The target, an SH3 domain-containing protein from a candidate division Zixibacteria bacterium: MKKAKVAKSYKSAYPDPLILRSGQKLRTEEKESEWPGWTWCVDDDGRAGWVPSSYLQITENTARAITDYNANELTVDIGDELQLLEEESGWYWCENSNGERGWVPAECISDID

The starting design, a 91-residue minibinder: SEEARRQREIEALEREIDRLLEALSILQRLHREVMFPAYQAAEKLRGFMSEEELEALLDQIARVIGGSFDEMEEAIDREIARVRAELAAVQ

Predicted complex (target, then binder):
Amino acid sequence: MKKAKVAKSYKSAYPDPLILRSGQKLRTEEKESEWPGWTWCVDDDGRAGWVPSSYLQITENTARAITDYNANELTVDIGDELQLLEEESGWYWCENSNGERGWVPAECISDID
Amino acid sequence: SEEARRQREIEALEREIDRLLEALSILQRLHREVMFPAYQAAEKLRGFMSEEELEALLDQIARVIGGSFDEMEEAIDREIARVRAELAAVQ
């Protein structure tokens, strides 16, 4: 299991994250981002968020989630220790020492073990 | 000593959490690798069945196969929580 330390702080941008179940249908929308490989999605309740494009079967302006997905982001401070569970398009899905999980930009992380 | 035994127990519990998190990561990757081709293959049946029948098939794939992965992932998460509680009690 890879462990790392936070070298640059990051504050979660989405306090009410998009949460998907496998097979769920979504609308996709164009949204400008500095992060290639992520698709902006909107569910039937109007909740929206970034989803790794590799987690989607995309057709025109719709998509189907191919796995359960949680768009939560972790707020992290320099020196925090994280376990890196997955990596997608410049972000890590992490777990902190409190058992909380969320995405953290790879640029915020160093000393990957 | 009692301190040494306690420290070994802490380390064993921490290793178990690490192993469970690794298993969860592998399982979640497998989940995605299974579901994507299943949905793609089912979409090829468009034109051989009604739209309603195809949507029912896609929903069943999500419920049965996806649901089985969900159950396994939840079981691992419960075990992680149990081990973390044991670790907290030792500390």

The binder lays two helices across a site made mostly of strands and loops. Helix 1 meets the target's nonpolar Met1, Ile66 and Leu85, along with Tyr55 and the acidic Glu86. Helix 2 faces the target's charged Lys25, Arg64, Asp68, Glu95 and Arg101.

All structures and binding changes described here are computed predictions, with no measurement to confirm them. Each variant is made from the current lead, the best design so far, and compared with it.

## Variant 1: Leu21

Binder leucine 21, which rests against the target's Leu85 and Glu95, is changed to glutamine. Predicted affinity falls, and leucine stays. The variant yields no reliable model of the complex, but a polar amide is probably a poor partner for the nonpolar Leu85.

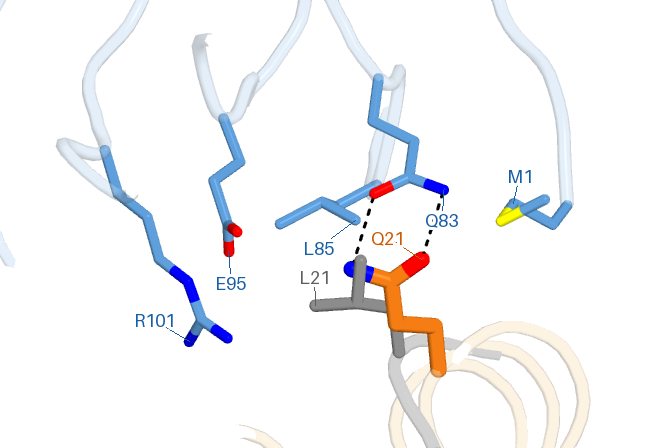
Leucine 21 (gray) to glutamine (orange), with target Met1, Gln83, Leu85, Glu95 and Arg101 in blue. In every panel, a dashed line is a polar contact in that particular model; the text goes by what most predictions agree on, which may be fewer bonds.

## Variant 2: Arg32

Next is arginine 32 to glutamate. The arginine forms a salt bridge with target Glu86, hydrogen-bonds to Tyr55 and lies against Tyr55 and Thr67. The result is a predicted loss, so arginine is retained. The new contacts are uncertain, though placing an acid near Glu86 plausibly turns attraction into repulsion.

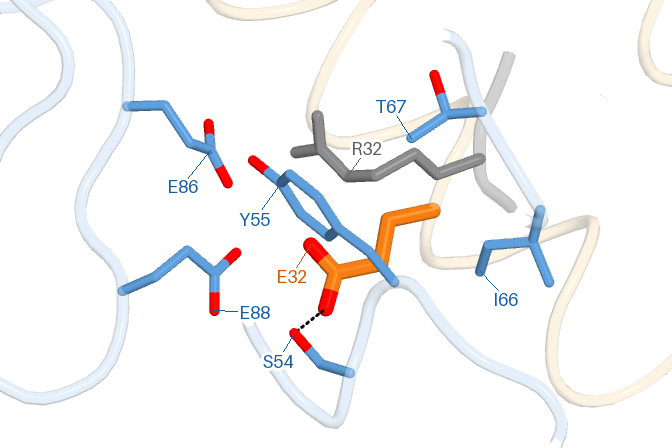
Arginine 32 to glutamate, with target Tyr55, Thr67 and Glu86.

## Variant 3: Glu43

Glutamate 43 to glutamine neutralizes a helix 1 side chain that only grazes target Gln57. Predicted affinity holds steady, and the current lead stands. Glutamine makes the same marginal contact, suggesting that the charge matters little here.

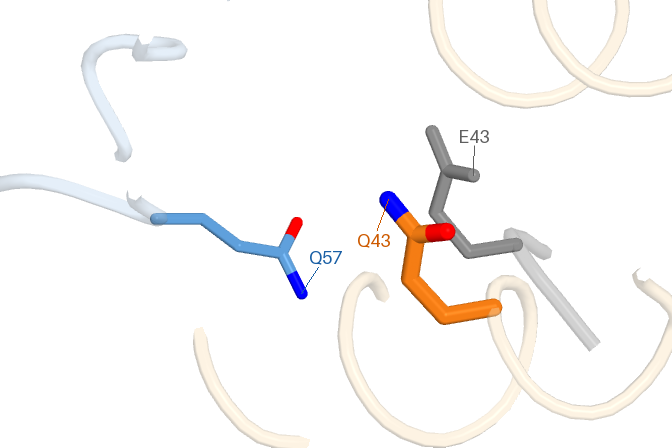
Glutamate 43 to glutamine, with target Gln57.

## Variant 4: Asp77

On helix 2, aspartate 77 forms a salt bridge with target Arg101. When it is changed to leucine, the modelled interface deteriorates sharply, and the replacement is dropped. The binder can no longer be placed with confidence. Leucine is of similar size but uncharged, so the missing charge pair is the likely cause.

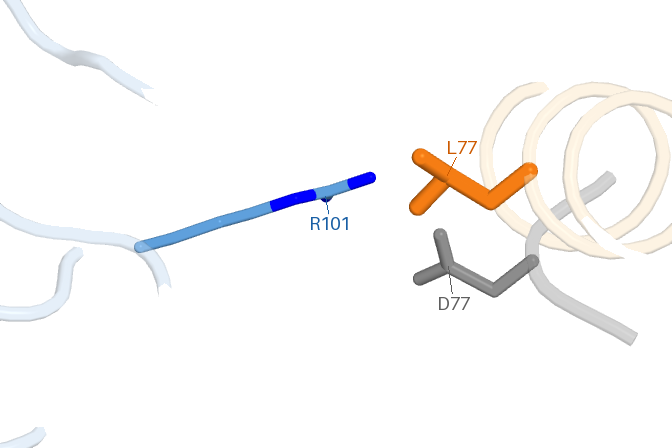
Aspartate 77 to leucine, with target Arg101.

## Variant 5: Arg84

Further along helix 2, arginine 84, salt-bridged to target Glu95, is changed to histidine. Predicted affinity rises, and this variant becomes the current lead. His84 hydrogen-bonds to Glu95 and sits against target Gly99, while binder His31 gains a hydrogen bond to target Ser22. The compact ring may fit beside the Gly99 loop better than a long, flexible arginine, while still giving Glu95 a partner.

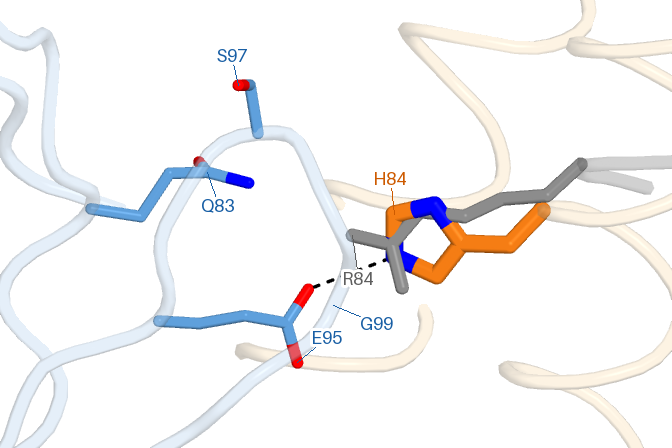
Arginine 84 to histidine, with target Gln83, Glu95, Ser97 and Gly99.

## Variant 6: Gln60

Glutamine 60 to arginine adds a charge at a helix 2 position with no lasting target contact. There is neither a predicted gain nor a loss, and glutamine stays. Arginine finds no partner either. Binder His31 loses its bond to target Ser22, and binder Glu74 its salt bridge to target Arg21, so neither link appears decisive.

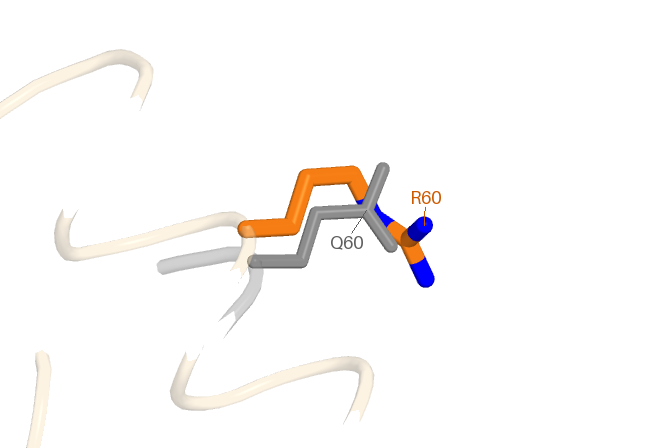
Glutamine 60 to arginine, with no target residue near enough to show.

## Variant 7: Arg32

Arginine 32 to phenylalanine puts an aromatic ring in place of the side chain that engages target Tyr55, Thr67 and Glu86. Predicted affinity falls, leaving the current lead in place. The ring lies against target Tyr55 and Ile66, but the salt bridge is gone, as are binder Ser25's hydrogen bonds to the target. Together with the glutamate variant, this suggests that the position needs arginine's charge and hydrogen bonding as well as bulk.

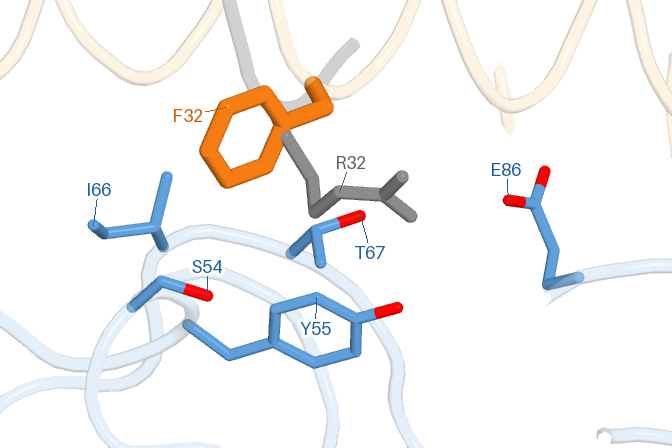
Arginine 32 to phenylalanine, with target Tyr55, Ile66, Thr67 and Glu86.

## Variant 8: Asp70

Aspartate 70 on helix 2 is changed to threonine. In the current lead, the aspartate pairs with target Arg21 and also lies near the like-charged Asp68. The predicted gain is large, and this variant, carrying Thr70 and His84, becomes the current lead.

Threonine touches target Asp68 and hydrogen-bonds to it. Exchanging repulsion for a hydrogen bond probably outweighs the lost salt bridge. Elsewhere, binder Phe36 reaches target Gln57, and binder Asp18 trades its salt bridge with target Lys3 for a hydrogen bond to the Met1 backbone.

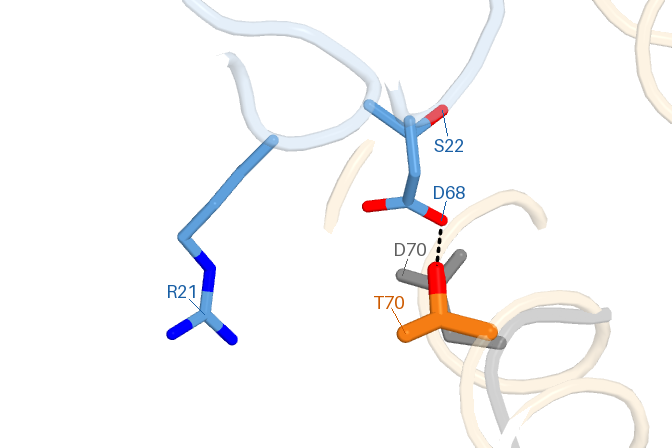
Aspartate 70 to threonine, with target Arg21, Ser22 and Asp68.

## Variant 9: Phe48

Phenylalanine 48, in a binder loop with no consistent target contact, is changed to glutamate. Predicted affinity is essentially unchanged, and the replacement is not kept. Glutamate also stays clear of the target, which probably explains why such different chemistry is tolerated.

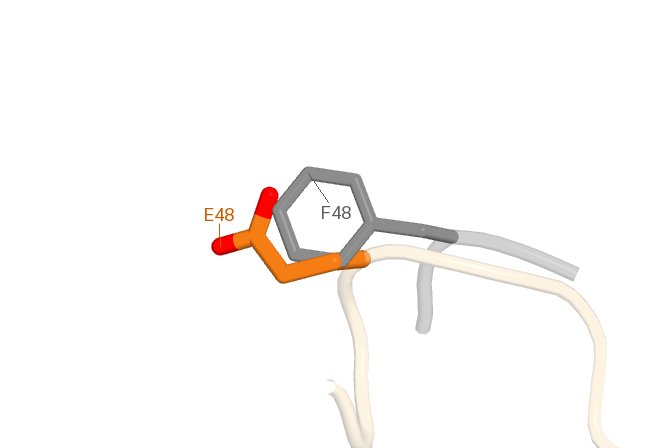
Phenylalanine 48 to glutamate, with no target residue in range.

## Variant 10: Tyr39

Tyrosine 39 to phenylalanine removes the hydroxyl from a helix 1 ring lying on target Gln57, Arg64 and Ile66. The modelled interface is about as good as before, so tyrosine remains. Phenylalanine keeps those contacts and, like binder Ala62, now touches target Gly23, while binder Ser25 loses its bond to target Glu86. The ring seems to matter more than the hydroxyl.

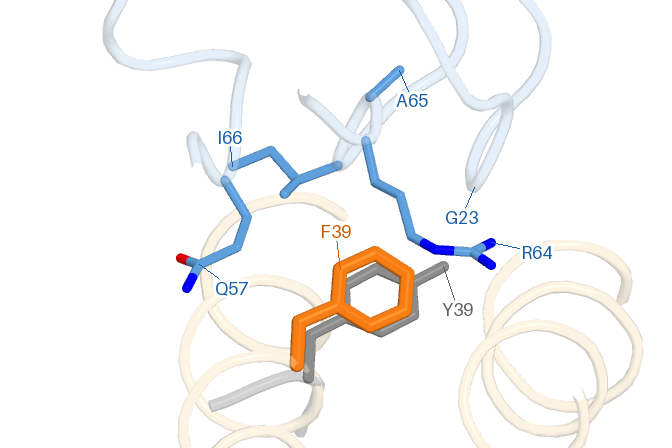
Tyrosine 39 to phenylalanine, with target Gly23, Gln57, Arg64 and Ile66.

## Variant 11: Glu33

Glutamate 33 to lysine reverses a helix 1 charge that has no regular partner on the target. Predicted affinity stays level, and the current lead is kept. Lysine makes no stable contact either, so charge apparently counts for much less here than at neighbouring Arg32.

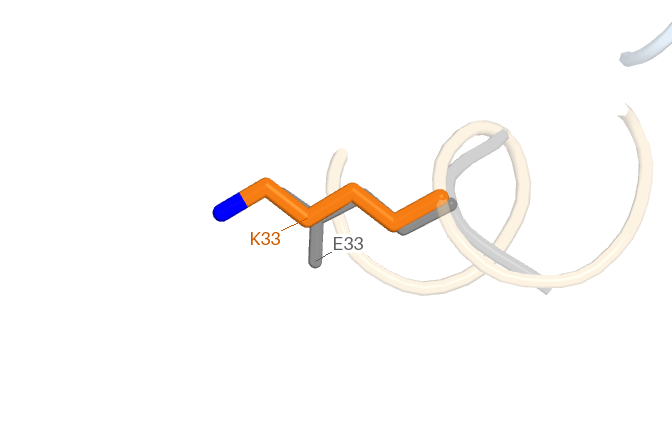
Glutamate 33 to lysine, with no target residue close enough to draw.

## Variant 12: Asp59

Aspartate 59 on helix 2, salt-bridged to target Arg64, is changed to asparagine. No clear predicted gain or loss follows, and aspartate stays. Asparagine only brushes Arg64. The bridge may be dispensable because binder Glu55 also pairs with that arginine.

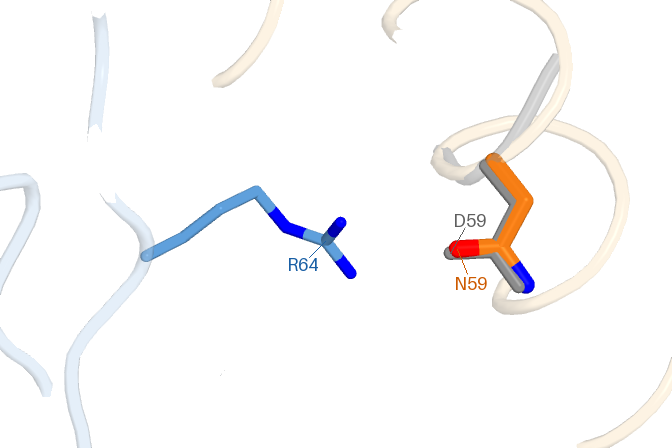
Aspartate 59 to asparagine, with target Arg64.

## Variant 13: Ser25

Binder serine 25 touches target Met1 and hydrogen-bonds to Glu86 and the Leu85 backbone. Changing it to arginine leaves predicted affinity about the same, so serine is retained. Arginine lies along Met1 and Leu85 without those bonds, and binder Asp18 loses its bond to the Met1 backbone. Added packing may offset the lost polar contacts.

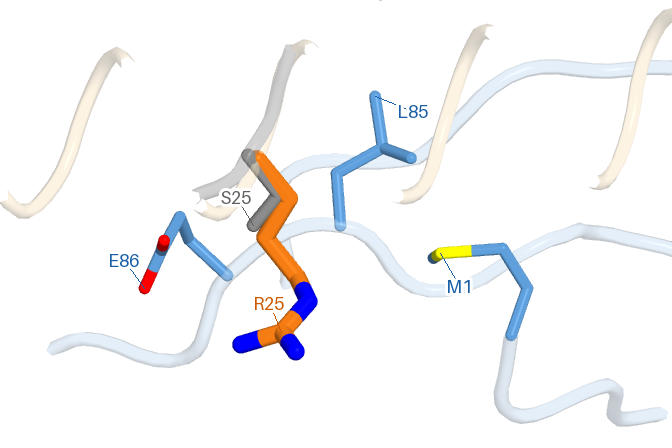
Serine 25 to arginine, with target Met1, Leu85 and Glu86.

## Variant 14: Leu58

Leucine 58 to glutamine alters a helix 2 residue that skims target Arg64 in the current lead. The modelled interface neither improves nor deteriorates, and leucine stays. Glutamine is just as peripheral. Binder Gln40 gains a hydrogen bond to target Gln57 and binder Asp59 a salt bridge to target Lys25, perhaps balancing the bridge lost between binder Glu55 and Arg64.

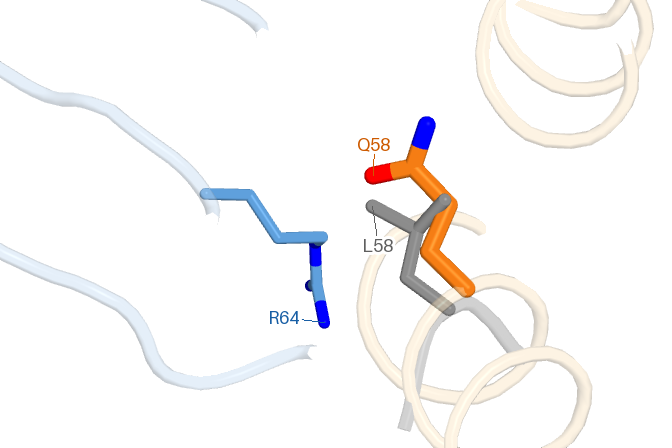
Leucine 58 to glutamine, with target Arg64.

## Variant 15: Gln40

Glutamine 40 on helix 1, in faint contact with target Gln57, is changed to phenylalanine. This brings a predicted loss, and the variant is set aside. The ring hardly reaches Gln57 either, while binder Arg32 gains a hydrogen bond to target Tyr55. These contacts do not explain the loss.

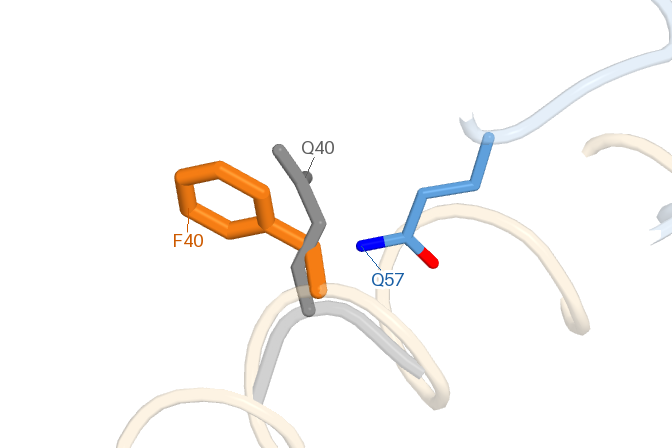
Glutamine 40 to phenylalanine, with target Gln57.

## Variant 16: Asp77

Aspartate 77 to tryptophan swaps the acid paired with target Arg101 for a large aromatic group. Predicted affinity falls steeply, and aspartate is kept. Tryptophan lies against Arg101 but cannot form a salt bridge.

Helix 1 contacts also change: binder Leu21, Glu22 and Ser25 lose their links to target Glu95, Met1 and the Leu85 backbone respectively, while binder Asp18 settles against Met1. Since leucine and tryptophan both bring large predicted losses, negative charge is probably what this position needs.

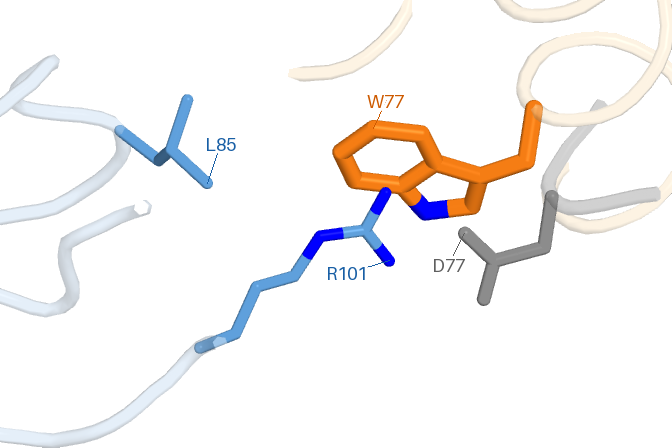
Aspartate 77 to tryptophan, with target Leu85 and Arg101.

## Variant 17: Glu22

Glutamate 22 to proline replaces a helix 1 residue that rests on target Met1. Predicted affinity hardly moves, and the current lead stands. Proline keeps the Met1 contact. Binder Asp18 switches from the Met1 backbone to target Lys3, and binder Ser25 releases target Glu86, while binder Leu21 reaches target Gln83 and binder Arg32 hydrogen-bonds to target Tyr55. These shifts may cancel out, although proline's tendency to disrupt helices is a reason for caution.

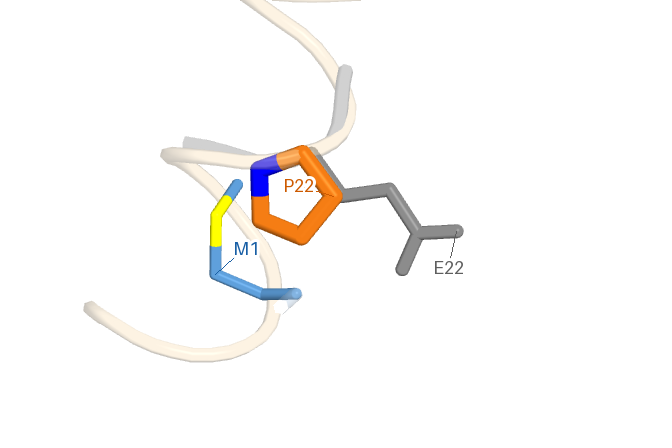
Glutamate 22 to proline, with target Met1.

## Variant 18: Glu55

Glutamate 55 on helix 2, salt-bridged to target Lys25 and Arg64, is changed to leucine. The modelled interface fares about the same, and the replacement is not adopted. Leucine keeps only a glancing contact with Arg64, and binder Arg32 gains a hydrogen bond to target Tyr55. The lost bridges may be worth little, as is common for charge pairs exposed to water.

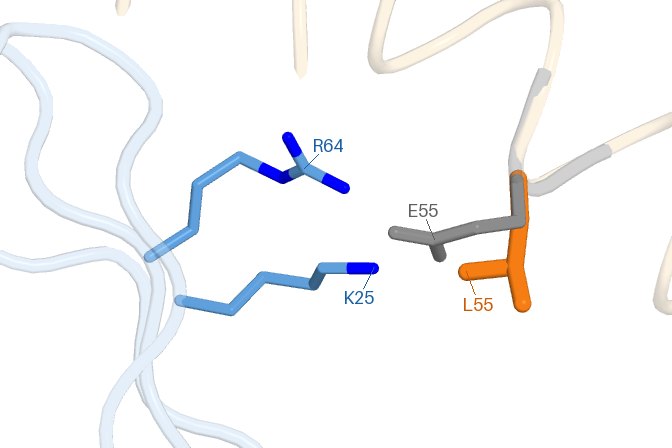
Glutamate 55 to leucine, with target Lys25 and Arg64.

## What the target wants

The best design overall is variant 8, which combines arginine 84 to histidine with aspartate 70 to threonine. It shows a large predicted gain over the start, and its interface is modelled with confidence.

Its sequence: SEEARRQREIEALEREIDRLLEALSILQRLHREVMFPAYQAAEKLRGFMSEEELEALLDQIARVIGGSFTEMEEAIDREIARVHAELAAVQ

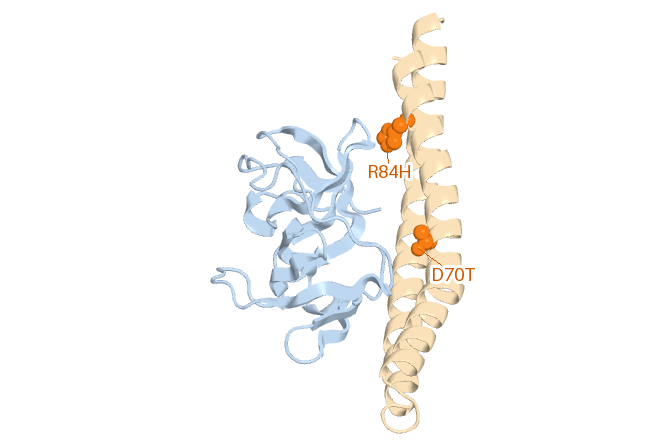
The final complex, with the target pale blue, the binder pale orange, and the replaced side chains Thr70 and His84 as orange spheres.

On helix 1, the predictions favor a nonpolar Leu21 against target Leu85, and a positive Arg32 that pairs with target Glu86 while lying on Tyr55. Binder Met35, Phe36 and Tyr39 cover target Ile66. Of these, only position 39 is varied, and phenylalanine serves about as well there.

On helix 2, they favor an acid at 77 facing target Arg101, a small, neutral hydrogen-bonding residue such as threonine at 70 beside target Asp68, and histidine at 84 against target Glu95 and Gly99.

They disfavor glutamine at 21, an acid at 70, phenylalanine at 40, and giving up the charge at 32 or especially 77. The single replacements tried at binder positions 22, 25, 33, 43, 48, 55, 58, 59 and 60 change predicted affinity little, even where they remove a salt bridge, so each charge pair is best judged by its surroundings.